Antibody substitutions against a response regulatory domain

The target is a response regulatory domain-containing protein, or possibly one domain of it. The site spans a helix bearing acidic and hydrophobic side chains, a neighbouring strand with its flanking loops, and parts of other helices.

Target sequence: MSEPLKRVVIADDDDDIRTLMMIAAGRAGVEIVAAVDNGLAALAAVRTGDIDLAVLDISMPGLNGVEVAGAIRGDTGMRSTLILMVSASVQLLTDHGVVADRSDSFIIKPFSPRLLSQRIREMLAIGEPA

Starting antibody Fv: VH: QVQLQESGPGLVKPSETLSLTCTVSGFSGDILNAHWVRQAPGKGLEWLGVISRSGVTNYNTPFTSRLTISVDTSKNQFSLKLSSVTAADTAVYYCARLSKTALKHWGQGTLVTVSS VL: EIVLTQSPDFQSVTPKEKVTITCRASQSVLLGLHWYQQKPDQSPKLLIKHASELVSGIPSRFSGSGSGTDFTLTINSLEAEDAATYYCQQSKQLPFTFGQGTKLEIK

Structure prediction before any mutation:
């Protein structure tokens, strides 16, 4: 009997990058609860509960990824959700004040679907696929 | 104003390979991604697959053994090949592109008939 | 795979009436549900994205509502040009899937 899939929210306003995120998450063997293009939609999706990981682009309209991460950490119902920040550069992470206490890991764009899938599996402690 | 245009043979014999091209114009940046959708006569829409700008693909499960989607960035073109076709593959074939998570830009479609 | 079931399959309607089309998803898609209009021999045209967001250029008589599994497309005062087939589509996950379609005809 297989265990329930881990539940993931992904958010990036770039349609191509979000497609790559969807492919990578599918290959990691998780359930994509929402694949959205803005921070407000991302936060709303995490609020539905039982979200194991949020993969958040920093630069999104409305709430940016750092603001979404802050809202997740500030809410006792959501603070256990793991957060993977996605950024165009290390400098952008620094400029937005992204620190370890707001995210659990990060990835720099561009990334391969294999790299992202591996990071998701590692963060969620999912076994390797065949 | 992004424009997509499908092209290819309108008639393909059973057991052969259907081959189509989607040409993208009116786009000032790099070609990004393409989705392929088909519609059998009088039927609904069926998503076939997607390819990213870097050539990463995802195919709908029934087509994984027969479908190949590729990209030629130098020509701003996406291609679709569907092998071992039967009459059930007769359809209008569309290429389409996302805008803000929804398929907003569609080609006009091209009818492919599979017949002896 | 997420199955989308539309209702009704077909409806004959009178101009100026309110028309309601429903779409039910086999699992929650939250707001990842979009509506398309397709007229004969034309490509699908995006009407509503994210369940309720009217696309620029689409007449305000069209509206969408719902979240999760149950969604509704409403045409508040039907016009003759609205005779078409309507599809819902989910973007929560790949593969993208469409409802089977709802054909509206004018009486």
């Amino acid at each position: 009997m297989s265990e329930p899939l881990k539940r993931v929210v992904i958010a990036d306003d770039d349609d191509d990058i979000r497609t790559l995120m969807m492919i990578a998450a599918g290959r990691a063997g998780v359930e994509i609860v929402a694949a959205v293009d803005n921070g407000l939609a991302a936060l709303a999706a995490v609020r539905t509960g039982d979200i194991d990981l949020a993969v958040l682009d920093i630069s999104m309209p409305g709430l940016n990824g750092v603001e979404v991460a802050g809202a997740i950490r500030g809410d006792t119902g959501m603070r256990s959700t793991l957060i993977l920040m996605v950024s165009a550069s290390v400098q952008l992470l620094t400029d937005h004040g992204v620190v370890a206490d707001r995210s659990d890991s990060f990835i720099i764009k561009p990334f391969s679907p294999r790299l992202l899938s591996q990071r998701i599996r590692e963060m969620l402690a999912i076994g390797e696929p065949a | 104003q992004v424009q997509l245009q499908e092209s290819g043979p309108g008639l393909v014999k059973p057991s052969e390979t259907l081959s189509l091209t989607c040409t993208v114009s009116g786009f000032s940046g790099d070609i990004l991604n393409a989705h392929w959708v088909r519609q059998a006569p009088g039927k609904g829409l069926e998503w076939l697959g997607v390819i990213s700008r870097s050539g990463v693909t995802n195919y709908n499960t029934p087509f994984t053994s027969r479908l190949t989607i590729s990209v030629d960035t130098s020509k701003n073109q996406f291609s679709l090949k569907l092998s071992s076709v039967t009459a059930a593959d007769t359809a209008v074939y569309y290429c389409a592109r996302l805008s803000k998570t929804a398929l907003k830009h569609w080609g006009q479609g091209t009818l492919v008939t599979v017949s002896s | 795979e997420i199955v989308l079931t539309q209702s009704p399959d077909f409806q004959s309607v009178t101009p100026k009436e309110k028309v309601t089309i429903t779409c039910r998803a086999s699992q929650s898609v939250l707001l990842g549900l979009h509506w398309y209009q397709q007229k004969p021999d034309q490509s699908p045209k995006l009407l509503i994205k994210h369940a309720s967001e009217l696309v620029s250029g689409i007449p305000s008589r069209f509206s969408g509502s719902g979240s999760g599994t149950d969604f509704t497309l409403t045409i508040n005062s039907l016009e003759a040009e609205d005779a078409a087939t309507y599809y819902c589509q989910q973007s929560k996950q790949l593969p993208f899937t469409f409802g089977q379609g709802t054909k509206l005809e004018i009486k």

HC and LC mark the antibody's heavy and light chains, and residues with neither label belong to the target. Numbering runs sequentially along each chain. All structures and binding outcomes here are computational estimates, and none has been measured. Each round modifies the incumbent, the best design so far.

1. What does T to Y at HC position 57 do? It is predicted to impair binding severely, so the starting design remains the incumbent. This CDR-H2 threonine only grazes I23 and R27, and the tyrosine variant cannot be placed reliably on the target. The ring may be too bulky here.

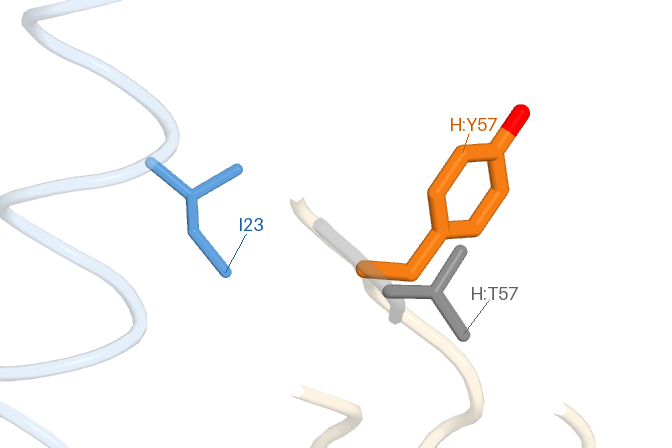
T to Y at HC position 57 is shown near I23, with the old side chain gray, the new one orange and target residues blue. Dashes in these pictures mark polar contacts in a single prediction; some don't hold up in repeat predictions, and the text doesn't count them.

2. What happens when L to H at HC position 98, K to I at LC position 92 and Q to V at LC position 93 come together? The variant scores far below the incumbent and is dropped. Beforehand, HC L98 in CDR-H3 rests against D15. In CDR-L3, LC K92 forms a salt bridge with E31 and lies along I32 and V33, while LC Q93 brushes M22 and I32. The variant has no dependable bound structure, and no single substitution can be blamed.

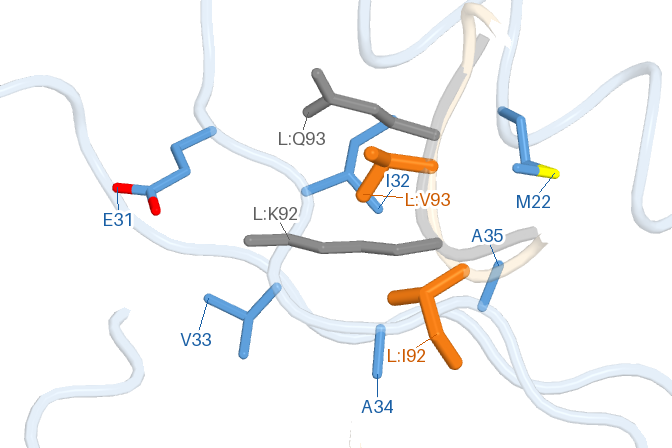
K to I at LC position 92 and Q to V at LC position 93 are shown with M22 and E31 through A35.

3. How does K to Y at LC position 92 fare? Predicted affinity falls sharply, and lysine stays. Tyrosine lacks the positive charge that pairs with E31 and is less flexible. Either could matter, but the model is too uncertain to show new contacts.

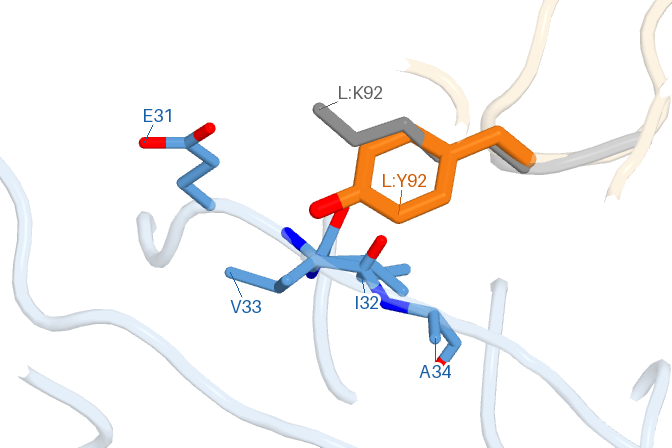
K to Y at LC position 92 is overlaid on the earlier design's pose, beside E31 through A34.

4. What about L to H at HC position 32? This variant is predicted to bind better and becomes the incumbent. Both residues make only slight contact with D16 from CDR-H1. However, HC R53 in CDR-H2 now also settles against D16, so the benefit may be indirect.

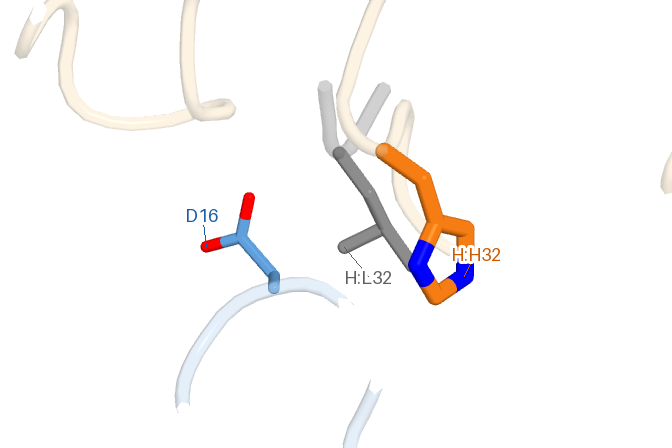
L to H at HC position 32 is shown beside D16.

5. What follows from K to S at HC position 100? The modelled interface improves, and serine is carried forward. This CDR-H3 position keeps its backbone hydrogen bond to D15 and adds a hydrogen bond to D37. A short hydroxyl side chain may meet that carboxylate more readily than a long, mobile lysine, despite the lysine's complementary charge.

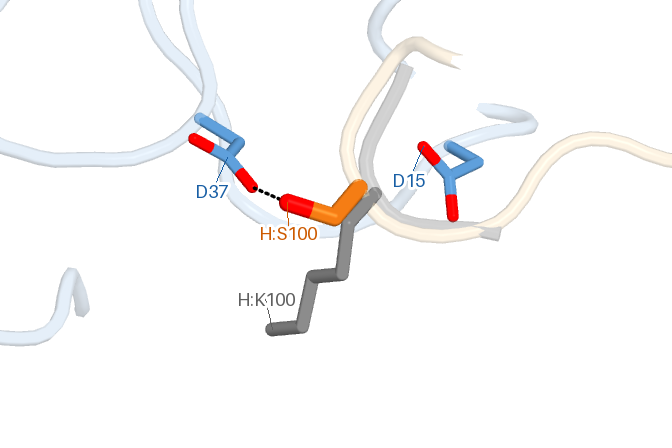
K to S at HC position 100 is shown with D15 and D37.

6. What is the joint effect of H to L at HC position 32, N to F at HC position 33 and L to F at HC position 103? Predicted affinity rises, and all three enter the incumbent, undoing the substitution from round 4. In CDR-H1, HC N33 only skims D15, D16 and T19, whereas HC F33 makes a backbone hydrogen bond to D16 and lies across D16, T19, L20 and I23. HC position 32 still just grazes D16, and HC position 103 in CDR-H3 has no consistent target contact with either side chain. Elsewhere, HC R97 gains a salt bridge with D16, HC I31 meets D16 and LC F96 meets M22, while HC S52 loses its contact with L20 and HC R53 its hold on D16. An aromatic ring covering the helix's hydrophobic face is a plausible explanation, but its contribution is not isolated.

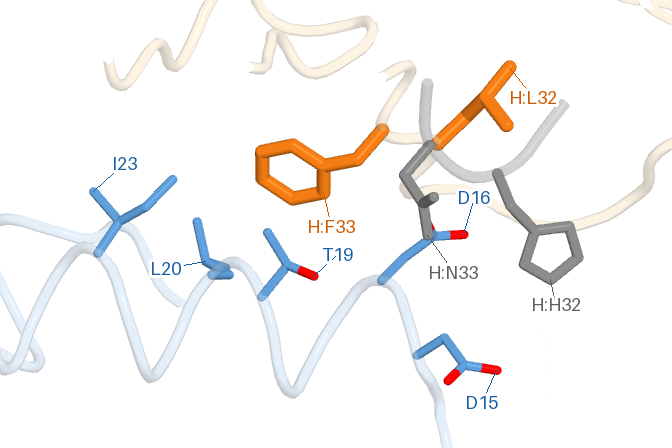
N to F at HC position 33 and H to L at HC position 32 are shown with D15, D16, T19, L20 and I23.

7. Does T to D at HC position 57 change anything? The variant scores about level with the incumbent, which keeps threonine. By now this position makes a backbone hydrogen bond to R27. Aspartate preserves it and adds a salt bridge to the same arginine, whose value may be offset by the cost of stripping water from the charges.

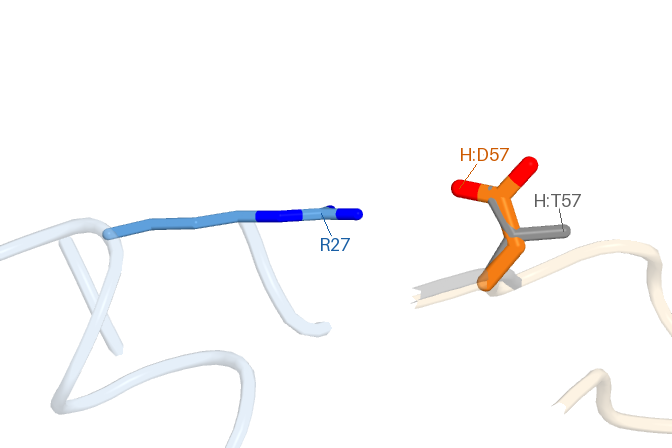
T to D at HC position 57 is shown beside R27.

8. How does I to S at HC position 31 compare? Predicted binding is essentially unchanged, and isoleucine stays. Its firm contact with D16 gives way to glancing ones with D16, I17 and L20, suggesting that this CDR-H1 position does not depend on hydrophobic bulk.

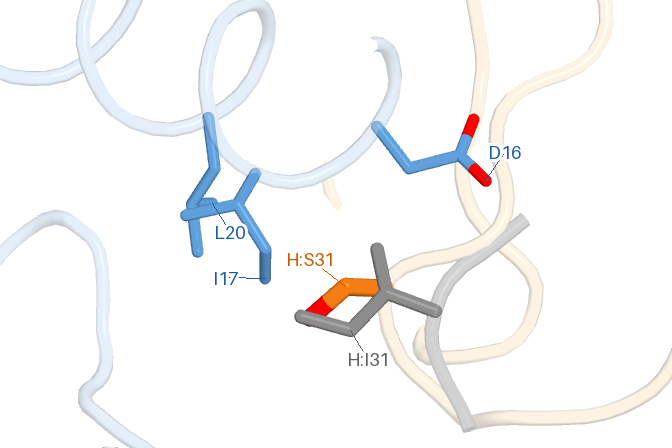
I to S at HC position 31 is shown with D16, I17 and L20.

9. What comes of K to W at LC position 92? The variant is predicted to bind much worse and is set aside. In the incumbent, lysine leans on V33 and no longer bridges to E31. Tryptophan hydrogen-bonds to the V33 backbone, contacts A34, V36 and A45, and forms a backbone-to-backbone hydrogen bond with A35. LC H50 also gains a hydrogen bond to D37, and LC Q93 one to the I32 backbone. These added contacts do not explain the decline.

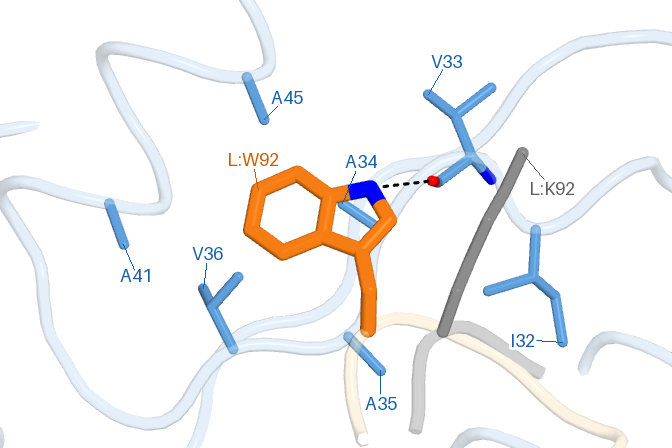
K to W at LC position 92 is shown with I32 through V36, A41 and A45.

10. Where does R to Y at HC position 97 lead? The modelled interface deteriorates markedly, so arginine is retained in CDR-H3. Tyrosine touches D16 and hydrogen-bonds to it, but the salt bridge is gone. A neutral hydroxyl appears to be a poor replacement for a positive charge beside this aspartate.

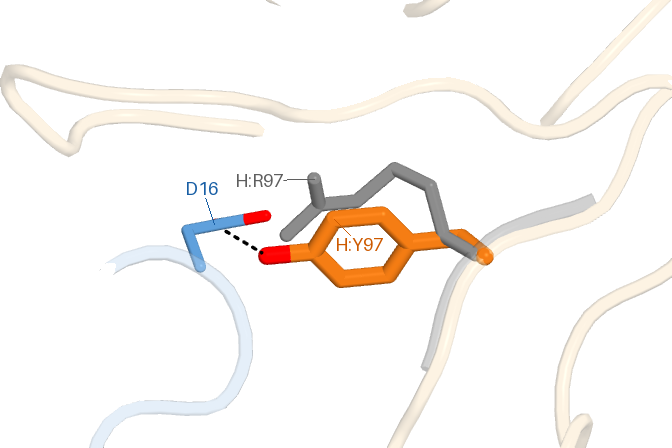
R to Y at HC position 97 is shown beside D16.

11. And L to Y at HC position 98? It scores far below the incumbent, which keeps leucine. That leucine sits against D15, while the tyrosine variant yields no trustworthy placement. A larger, more polar ring may not fit, which would also agree with the histidine variant in round 2, although other substitutions confound that comparison.

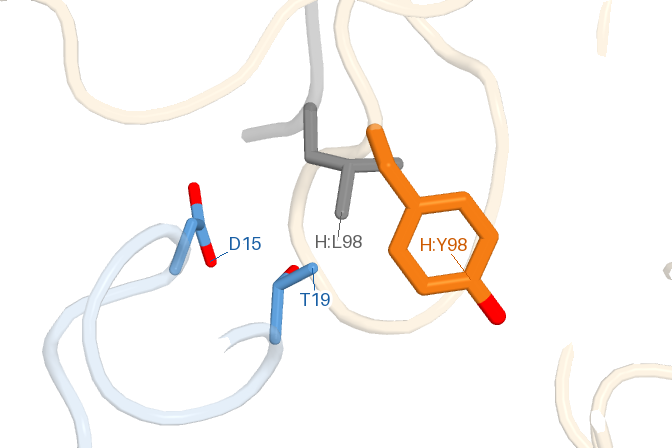
L to Y at HC position 98 is shown with D15 and T19.

12. What does T to P at HC position 57 bring? Predicted affinity falls steeply, and the incumbent stands. The backbone hydrogen bond to R27 disappears, leaving faint contacts with I23 and R27. Proline lacks an amide hydrogen and restricts the backbone, so it may disturb a loop shape that threonine and aspartate both allow.

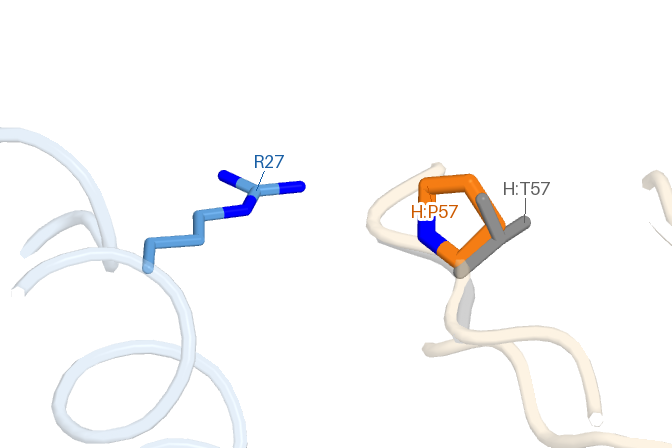
T to P at HC position 57 is shown beside R27.

13. Does L to F at LC position 30 make a difference? Predicted affinity holds about steady, and leucine is kept. From CDR-L1, leucine contacts A45 and T48, whereas phenylalanine covers A34, V36, A44 and A45. This largely nonpolar patch seems to accept either hydrophobic shape.

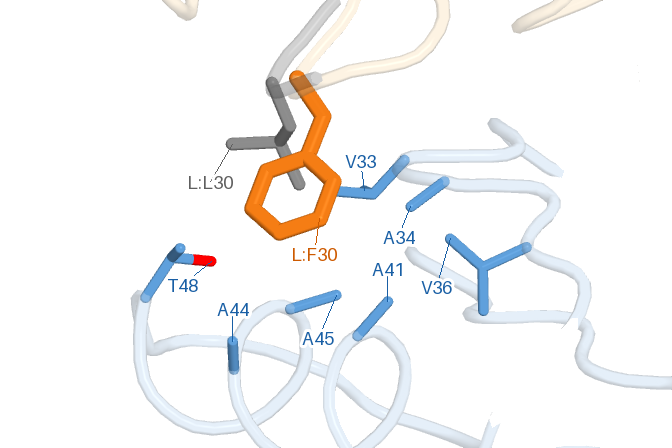
L to F at LC position 30 is shown with V33, A34, V36, A41, A44, A45 and T48.

14. How does L to M at LC position 94 turn out? It scores about the same as the incumbent and is not adopted. This CDR-L3 contact moves from M22 to I23, apparently trading one hydrophobic neighbour for a comparable one.

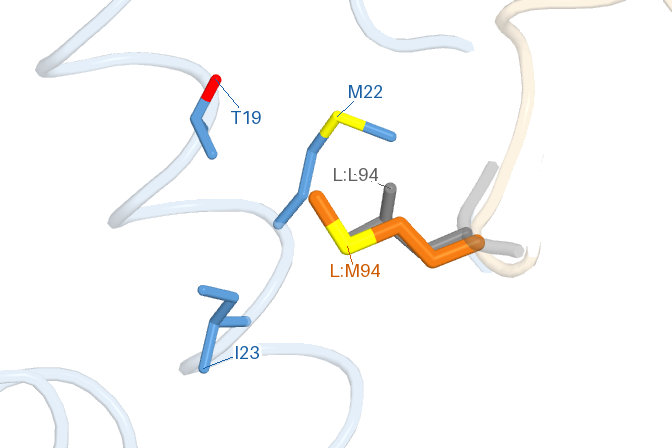
L to M at LC position 94 is shown with T19, M22 and I23.

The best design overall is the incumbent from round 6. It differs from the start by N to F at HC position 33, K to S at HC position 100 and L to F at HC position 103. It is predicted to bind far better than the start, with a confidently modelled interface.

Final sequence: VH: QVQLQESGPGLVKPSETLSLTCTVSGFSGDILFAHWVRQAPGKGLEWLGVISRSGVTNYNTPFTSRLTISVDTSKNQFSLKLSSVTAADTAVYYCARLSSTAFKHWGQGTLVTVSS VL: EIVLTQSPDFQSVTPKEKVTITCRASQSVLLGLHWYQQKPDQSPKLLIKHASELVSGIPSRFSGSGSGTDFTLTINSLEAEDAATYYCQQSKQLPFTFGQGTKLEIK

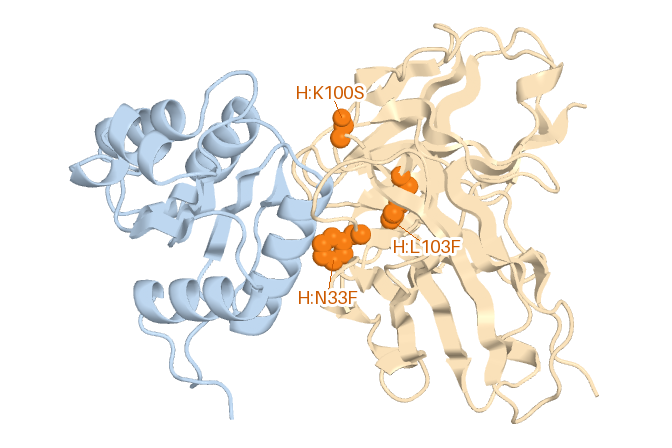
The final complex is shown with the target pale blue, the binder pale orange and side chains that differ from the start as orange spheres.

At the acidic end of the target's helix, the predictions favor a positive charge at HC position 97 facing D16, leucine at HC position 98 against D15, and backbone hydrogen bonds to D15 from HC S100 and HC T101. Small, polar serine is preferred to lysine at HC position 100, although its bond to D37 does not persist in the final model. Along the helix they favor hydrophobic cover, supplied by HC F33, HC V50 and HC V56 around T19, L20 and I23, and by LC L94 and LC F96 at M22. Leucine or phenylalanine serves at LC position 30 near A45, and threonine or aspartate at HC position 57 preserves the backbone bond to R27.

The predictions disfavor tyrosine or proline at HC position 57, tyrosine at HC positions 97 and 98, and large aromatics in place of LC K92, even when the model shows them making more contacts.